The target is an exonuclease from Alphaproteobacteria, or possibly one domain of it: MTDIPFEKYVFLDFEASGLDPNSWPIELGVSWITTDFQVETYANLIKPSPDWFEDAWSPISAEVHNIPRRDLDTAPSLDVVARDFLTILGDRIALSDAPAFERHWLETLLQAAQLVNTVQIQDFDATTFQTFPDAALNHIYERMTRGRKKHRAGDDSAKLAEAWAVGLRHLKNGGSKL

The starting design is a 78-residue minibinder: MPRYIDPRFVREEAREILFKLAMNIENGGDFDESLEDVRAIRELFEEYKDNPEFREALASLDLRFEKLKREYEERRRR

Predicted structure:
């Protein structure tokens, strides 16, 4: 029976103002798997720092995430979202579909919140292949291809976690044969 | 001519192609039936092979592709 260390990870997704180097985070989503293989999710929009460049707001990116710029004006403060994330994260590792971009967006968030960034972000696919046996991989990737992507950070982070949860349930059932 | 590409979209495409290949192989399908998907995944890997933001994930997905190709070749010889 393969013992998958799922409790050491969270699944991270951001939506951002755009993709250029001056881009900033607009929504944080983080999901994790409980001991009964259920997925829990935290998500919030992020009220921008006044120091972040408004010129980095991309209309092209806005067509993808569909978050109106004005919704950020009433979103939770970046300080609250940053501290909530670190509390949820604890000493875990964050898995990401876009590690370089999400390292940038997380650094931007934590720097604005005046918090030290010691967060480890690892690649979702690489970690998945290193962690799961082949028997589970087809189930994980079947779930990854199922359903419409919503392009919202909470739902998208949950999709990653749910794929792992499918793999975990497969291994548990296959190992027990009950 | 994209200046910045969201790697999450490229990965979604790669995962879909690899999943289709995996299912075809598992179901005893012919490699020729997957030829377009094989070409598509190779072109995707070639397009992004030198991009540091994709390097780790593409290496992992390429390993899955090579494993699937090996499984197909072994099934043909049976």
């Amino acid at each position: 029976m393969t013992d998958i260390p799922f409790e050491k990870y969270v699944f991270l997704d951001f939506e951002a103002s755009g993709l250029d180097p001056n881009s900033w985070p607009i929504e944080l989503g983080v999901s994790w798997i409980t001991t009964d293989f259920q997925v829990e999710t935290y998500a919030n929009l992020i009220k921008p720092s006044p120091d972040w460049f408004e010129d980095a707001w991309s209309p092209i990116s806005a067509e993808v995430h569909n978050i109106p710029r004005r919704d950020l004006d009433t979103a939770p403060s970046l300080d609250v979202v940053a501290r909530d994330f670190l509390t949820i994260l604890g000493d875990r590792i964050a898995l990401s579909d876009a590690p370089a971009f999400e390292r940038h967006w997380l650094e931007t968030l934590l720097q604005a919140a005046q918090l030290v960034n010691t967060v480890q972000i690892q690649d979702f696919d690489a970690t998945t292949f290193q962690t799961f046996p082949d028997a589970a991989l087809n189930h994980i990737y079947e779930r990854m291809t199922r359903g419409r992507k919503k392009h919202r950070a909470g739902d998208d982070s949950a999709k990653l976690a749910e794929a792992w949860a499918v793999g975990l349930r497969h291994l548990k059932n296959g190992g027990s044969k009950l | 001519m994209p200046r910045y590409i969201d790697p999450r979209f490229v990965r979604e495409e790669a995962r879909e192609i690899l999943f289709k290949l995996a299912m075809n192989i598992e179901n005893g399908g012919d490699f020729d039936e997957s030829l377009e998907d094989v070409r598509a995944i190779r072109e995707l890997f070639e397009e992004y092979k030198d991009n540091p933001e994709f390097r780790e994930a593409l290496a992992s997905l390429d390993l899955r592709f090579e494993k699937l190709k090996r499984e197909y070749e072994e099934r043909r010889r049976r």

The site includes the target's acidic D97, D123 and D125, a nonpolar stretch from A98 to F101, and a largely helical surface from A126 to T145. The binder meets it mainly with helices 1 and 3. All structures and effects here come from comparing computer predictions, not from measurements.

Q: In helix 1, binder R11 forms salt bridges with target D123 and D125 and hydrogen-bonds to the backbone of D97. Binder E26 hydrogen-bonds to target N138. Suppose R11S/E26N were introduced: what would happen to binding?

A: It would probably weaken greatly. The candidate cannot be placed reliably on the target. Serine lacks arginine's reach and charge, a plausible cause, though E26N may contribute.

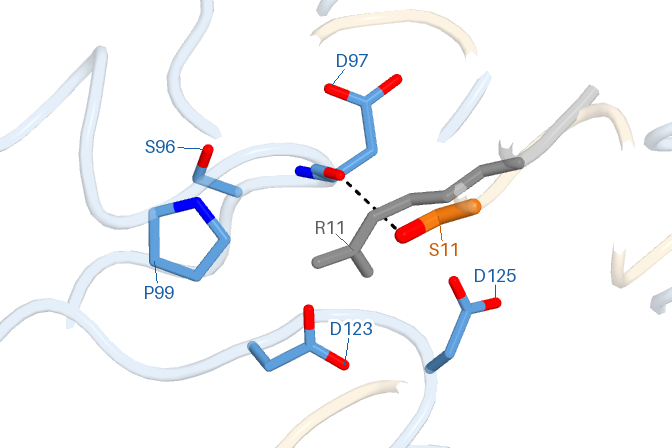
R11S is shown with target D97, D123 and D125 (old side chain gray, new one orange, target residues blue). The close-ups each come from a single predicted structure, whose polar contacts are dashed; the text counts only contacts that most of the models share.

Q: Binder R8 pairs with target D13, hydrogen-bonds to the F14 backbone and lies against D97 and A98. Binder A22, also in helix 1, grazes target N138. What's the binding outcome of R8K/A22V?

A: A large predicted reduction, with no dependable bound arrangement. Lysine keeps the charge but may miss arginine's hydrogen-bond geometry, or the branched valine may fit poorly.

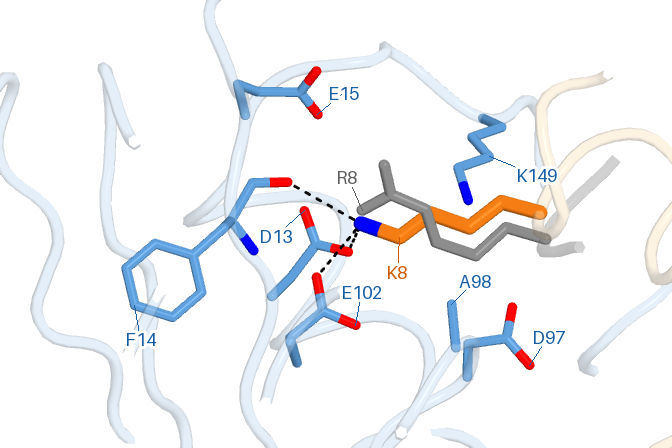
R8K is shown with target D13, F14, D97 and A98.

Q: Binder R11 engages the target's aspartate cluster, and its neighbour E12 forms a salt bridge with target K149. Evaluate R11H/E12Y: better binder, worse binder, or equivalent?

A: A much worse binder is predicted, and its position is uncertain. Mostly neutral histidine and uncharged tyrosine probably cannot replace the charge pairs, but their effects are not separated.

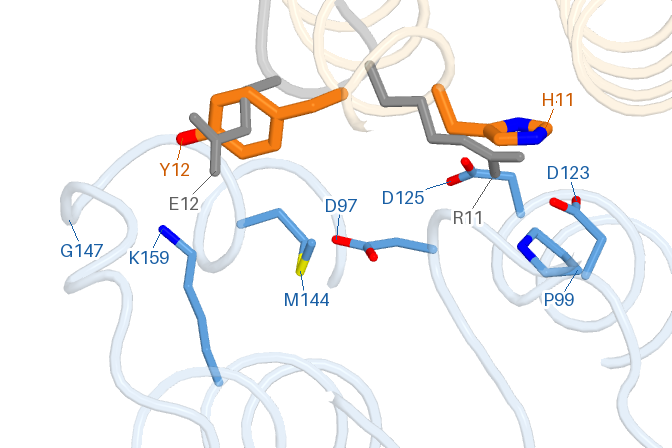
R11H/E12Y is shown with target D97, D123, D125 and M144.

Q: Binder E56, in helix 3, has no consistent partner on the target. How would you characterise the effect of E56I?

A: Favourable: predicted binding improves, and the edit is carried forward. I56 rests against target P99, A100 and D123, although binder E12 loses its salt bridge. Isoleucine likely helps by covering nonpolar surface and removing a negative charge near target D123.

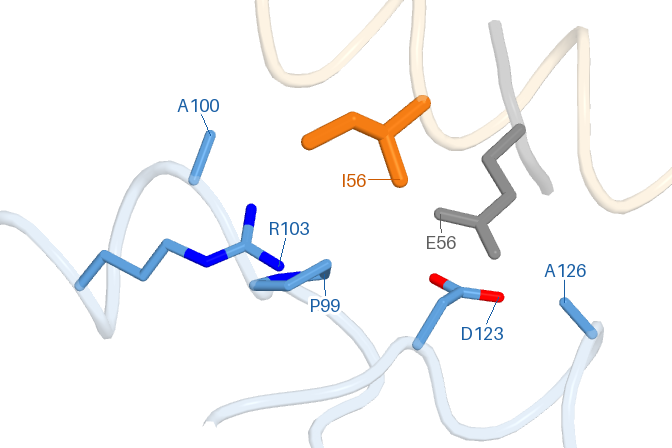
E56I is shown with target P99, A100 and D123.

Q: Binder A22 lightly touches target N138, while L63 in helix 3 leans on target A126. Does A22I/L63A compromise binding relative to the best design so far?

A: Yes, severely in the prediction, which finds no trustworthy placement. Added bulk at 22 could crowd the interface, while alanine at 63 could leave a gap.

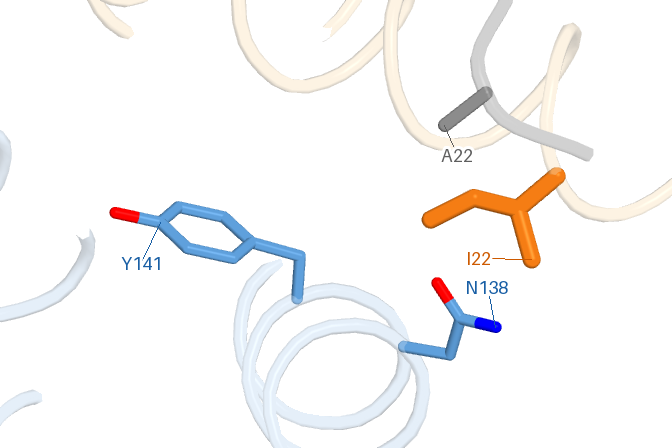
A22I is shown with target N138 and Y141.

Q: Binder R8 now lies against target A98 and F101, and binder E12 against target K149. Suppose R8F/E12D were introduced: what would happen?

A: Binding would likely fall sharply. No reliable complex emerges, so contacts cannot show why. A rigid, uncharged ring may substitute poorly for arginine, or aspartate may be too short.

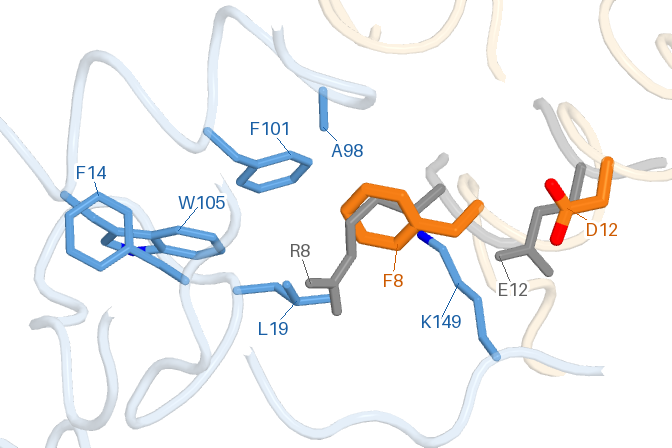
R8F/E12D is shown with target A98, F101 and K149.

Q: Binder Y4, in the opening loop, has no stable target contact. E16 in helix 1 touches target T145 and pairs with R148. What's the binding outcome of Y4G/E16P?

A: A steep reduction in modelled binding. G4 brushes target L19, and P16 still touches T145 but has no salt bridge. Binder I56 also loses target P99 and A100. Proline may distort helix 1, and glycine may loosen the loop.

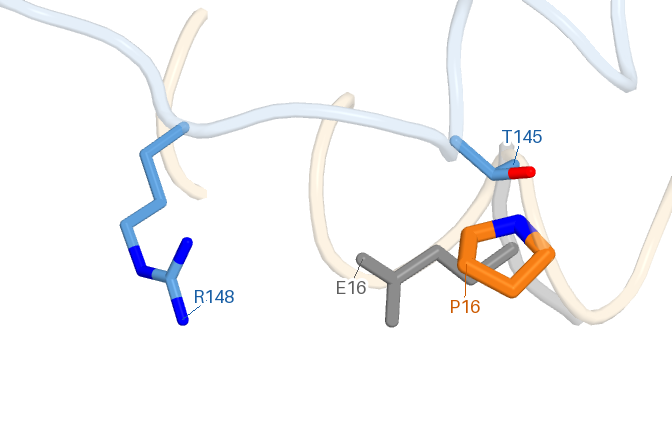
E16P is shown with target T145 and R148.

Q: In helix 3, binder P52 just reaches target A100. Binder E53 contacts target A98, A100 and F101, hydrogen-bonding to the backbone of A100 and F101. Evaluate P52E/E53A: better, worse, or equivalent?

A: Far worse, by prediction. E52 finds no lasting partner, A53 touches only target F101, and binder I56 slips off target P99 and A100. The lost hydrogen bonds are a likely cause, though this pair alone cannot establish that.

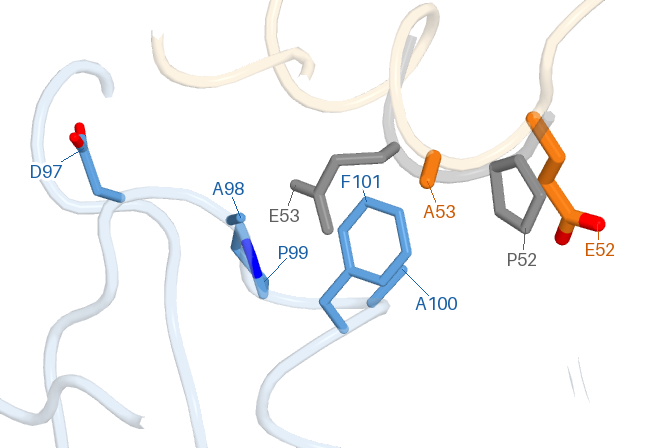
P52E/E53A is shown with target A98, A100 and F101.

Q: Binder F19, in helix 1, sits against target Y141 and E142, while binder P52 skims target A100. How would you characterise F19L/P52E?

A: Favourable: computed binding improves, and both edits stay. Binder L19 keeps those partners and adds target T145, E52 settles against target A100, and binder E12 regains its salt bridge. Leucine may fit this helical surface better, but neither edit can take sole credit.

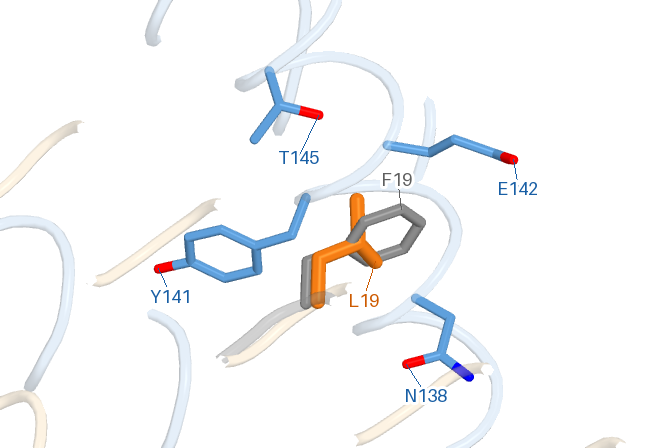
F19L is shown with target Y141, E142 and T145.

Q: Binder E53 still holds the target backbone at A100 and F101. Does E53A alone compromise binding relative to the best design so far?

A: Yes, predicted binding suffers greatly. A53 retains only a contact with target F101, and binder R8, R15 and E52 each lose some packing. Glutamate probably anchors this region by accepting hydrogen bonds from backbone NH groups at the start of a target helix, which a methyl group cannot do.

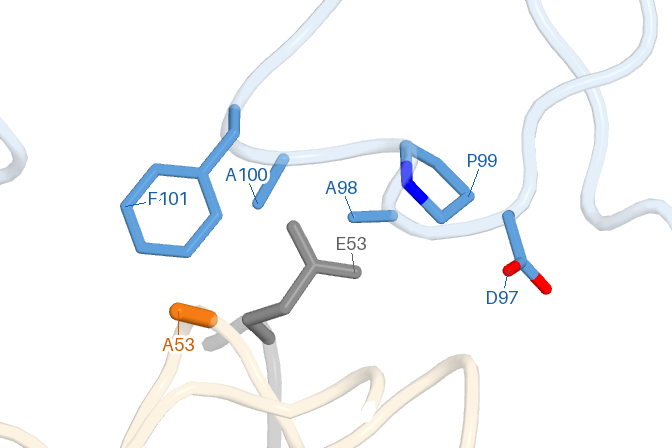
E53A is shown with target A98, A100 and F101.

Q: Binder I56 covers target P99, A100 and D123. One turn along, S60 hydrogen-bonds to target D123 and touches A126. Suppose I56E/S60A were introduced: what would happen?

A: Binding would probably weaken a great deal. E56 keeps only target D123, while A60 meets target A126 and F129. Reversing the helpful E56I is the likelier cause, since it puts an acid beside an acid and uncovers nonpolar surface.

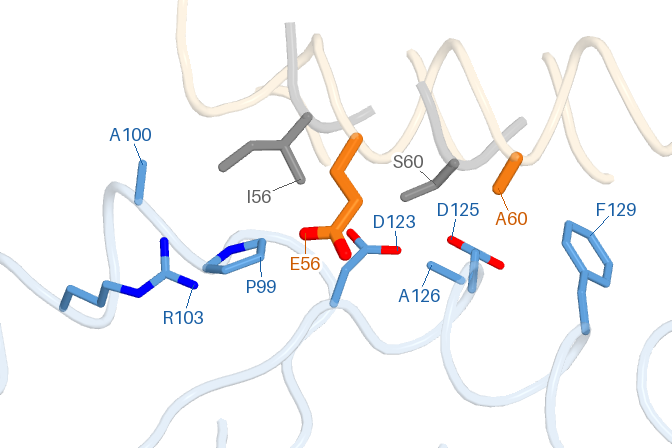
I56E/S60A is shown with target P99, A100, D123, A126 and F129.

Q: Binder R8 rests on target A98 and F101. What's the binding outcome of R8M?

A: A predicted reduction. M8 keeps A98 but loses F101, and binder D6 parts from target L19. Arginine's long side chain and flat, charged tip may both matter, which would also fit the candidates carrying lysine or phenylalanine here.

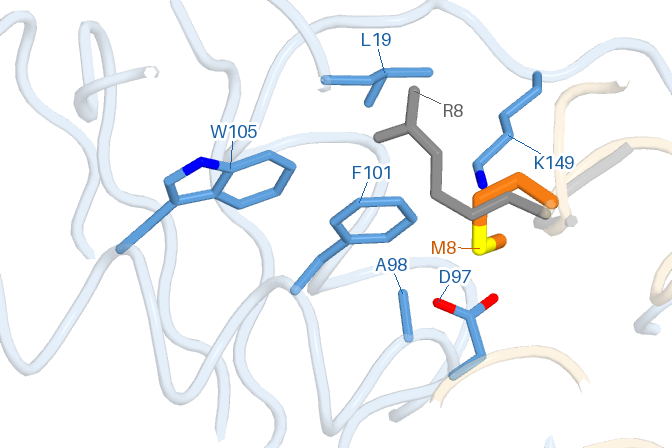
R8M is shown with target L19, A98 and F101.

Q: Binder S60 hydrogen-bonds to target D123 and touches A126, while binder L63 now only grazes target F129 and Q130. Evaluate S60A/L63I: better, worse, or equivalent?

A: A better binder is expected, and both edits are kept. A60 sits against target D125 and A126, I63 meets target A126, F129 and Q130, and binder K67 gains a hydrogen bond to the F129 backbone. Closer packing by the pair seems to outweigh serine's lost hydrogen bond.

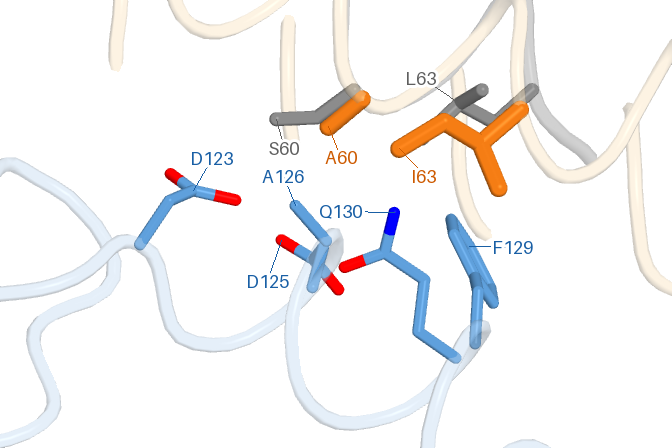
S60A/L63I is shown with target D125, A126, F129 and Q130.

Q: Binder M23, in helix 1, touches target N138, and binder E53 grips the target backbone at A100 and F101. How would you characterise M23K/E53A?

A: Unfavourable: modelled binding suffers. K23 forms a salt bridge with target E142, but A53 loses the backbone hydrogen bonds. The new charge pair apparently cannot make up for them.

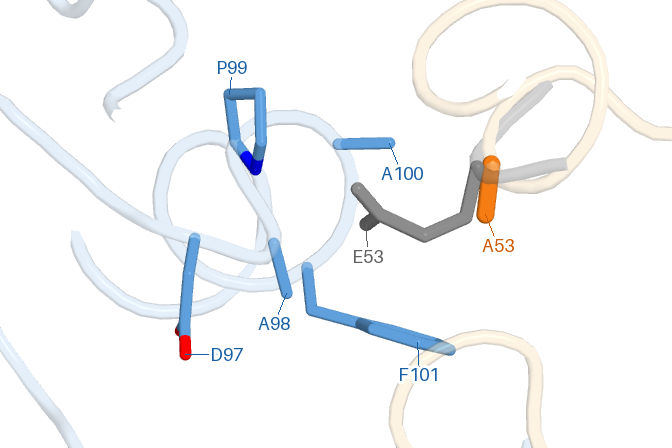
E53A is shown with target D97 through F101.

Q: Binder E53 and I56 together cover target A98 to F101, with I56 also reaching D123. Does E53K/I56E compromise binding relative to the best design so far?

A: Yes, it is predicted to. K53 scarcely reaches target F101, and E56 trades isoleucine's packing for a salt bridge with target R103. Lysine's side chain cannot accept the backbone hydrogen bonds, so both edits plausibly contribute.

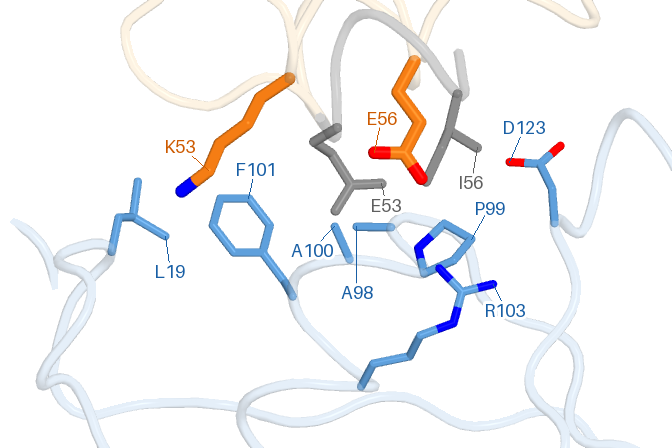
E53K/I56E is shown with target A100, F101, R103 and D123.

Q: Binder L44, in helix 2, makes no regular contact with the target. Suppose L44I were introduced: what would happen to binding?

A: Probably little change at all, and the edit is not kept. I44 also stays off the interface, which likely explains the result. Binder L19 gains contact with target N138, and binder L61 with target F129, without evident benefit.

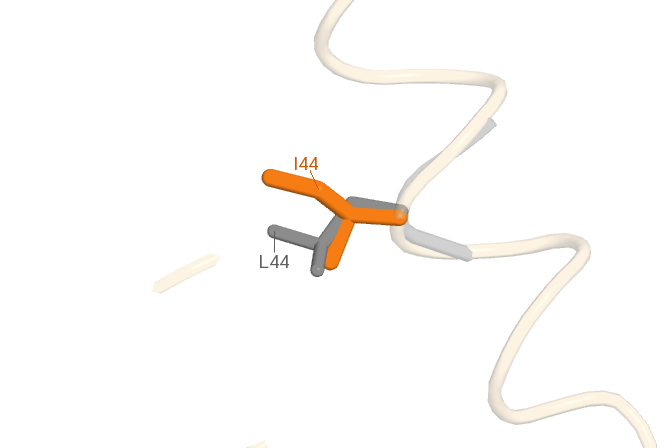
L44I is shown with no target residue near enough to draw.

The best design overall carries F19L/P52E/E56I/S60A/L63I. It has a confidently modelled interface and is predicted to bind far better than the start: MPRYIDPRFVREEAREILLKLAMNIENGGDFDESLEDVRAIRELFEEYKDNEEFRIALAALDIRFEKLKREYEERRRR

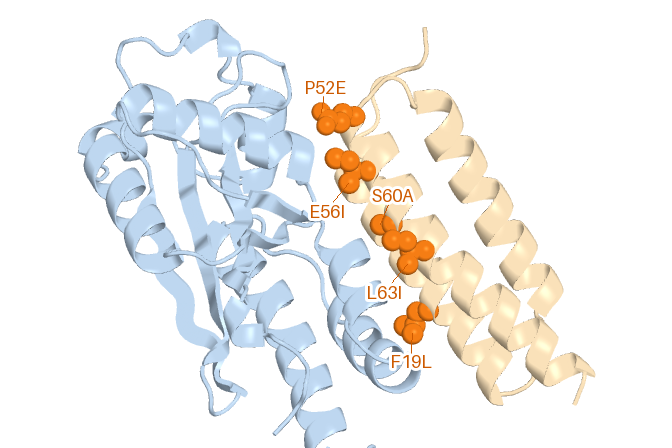
The final complex is shown with the target pale blue, the binder pale orange and the changed side chains as orange spheres.

For this target, the predictions favour arginines on helix 1 and close packing along helix 3. Single edits give the clearest support to three binder residues: E53 for hydrogen bonds to the target backbone at A100 and F101, nonpolar I56 over target P99 and A100, and R8 against target A98 and F101. Binder R11 and R15 supply positive charge to the target's aspartate cluster, although R11 is edited only in pairs and R15 is untested.

Paired edits favour binder L19 near target Y141 together with E52 near target A100, and small A60 together with branched I63 around target A126 and F129. The predictions argue against removing glutamate at binder position 53 or restoring it at 56, even when a new salt bridge appears. Less directly, they also argue against replacing R11, enlarging A22, trimming position 63 to alanine or putting proline in the middle of helix 1.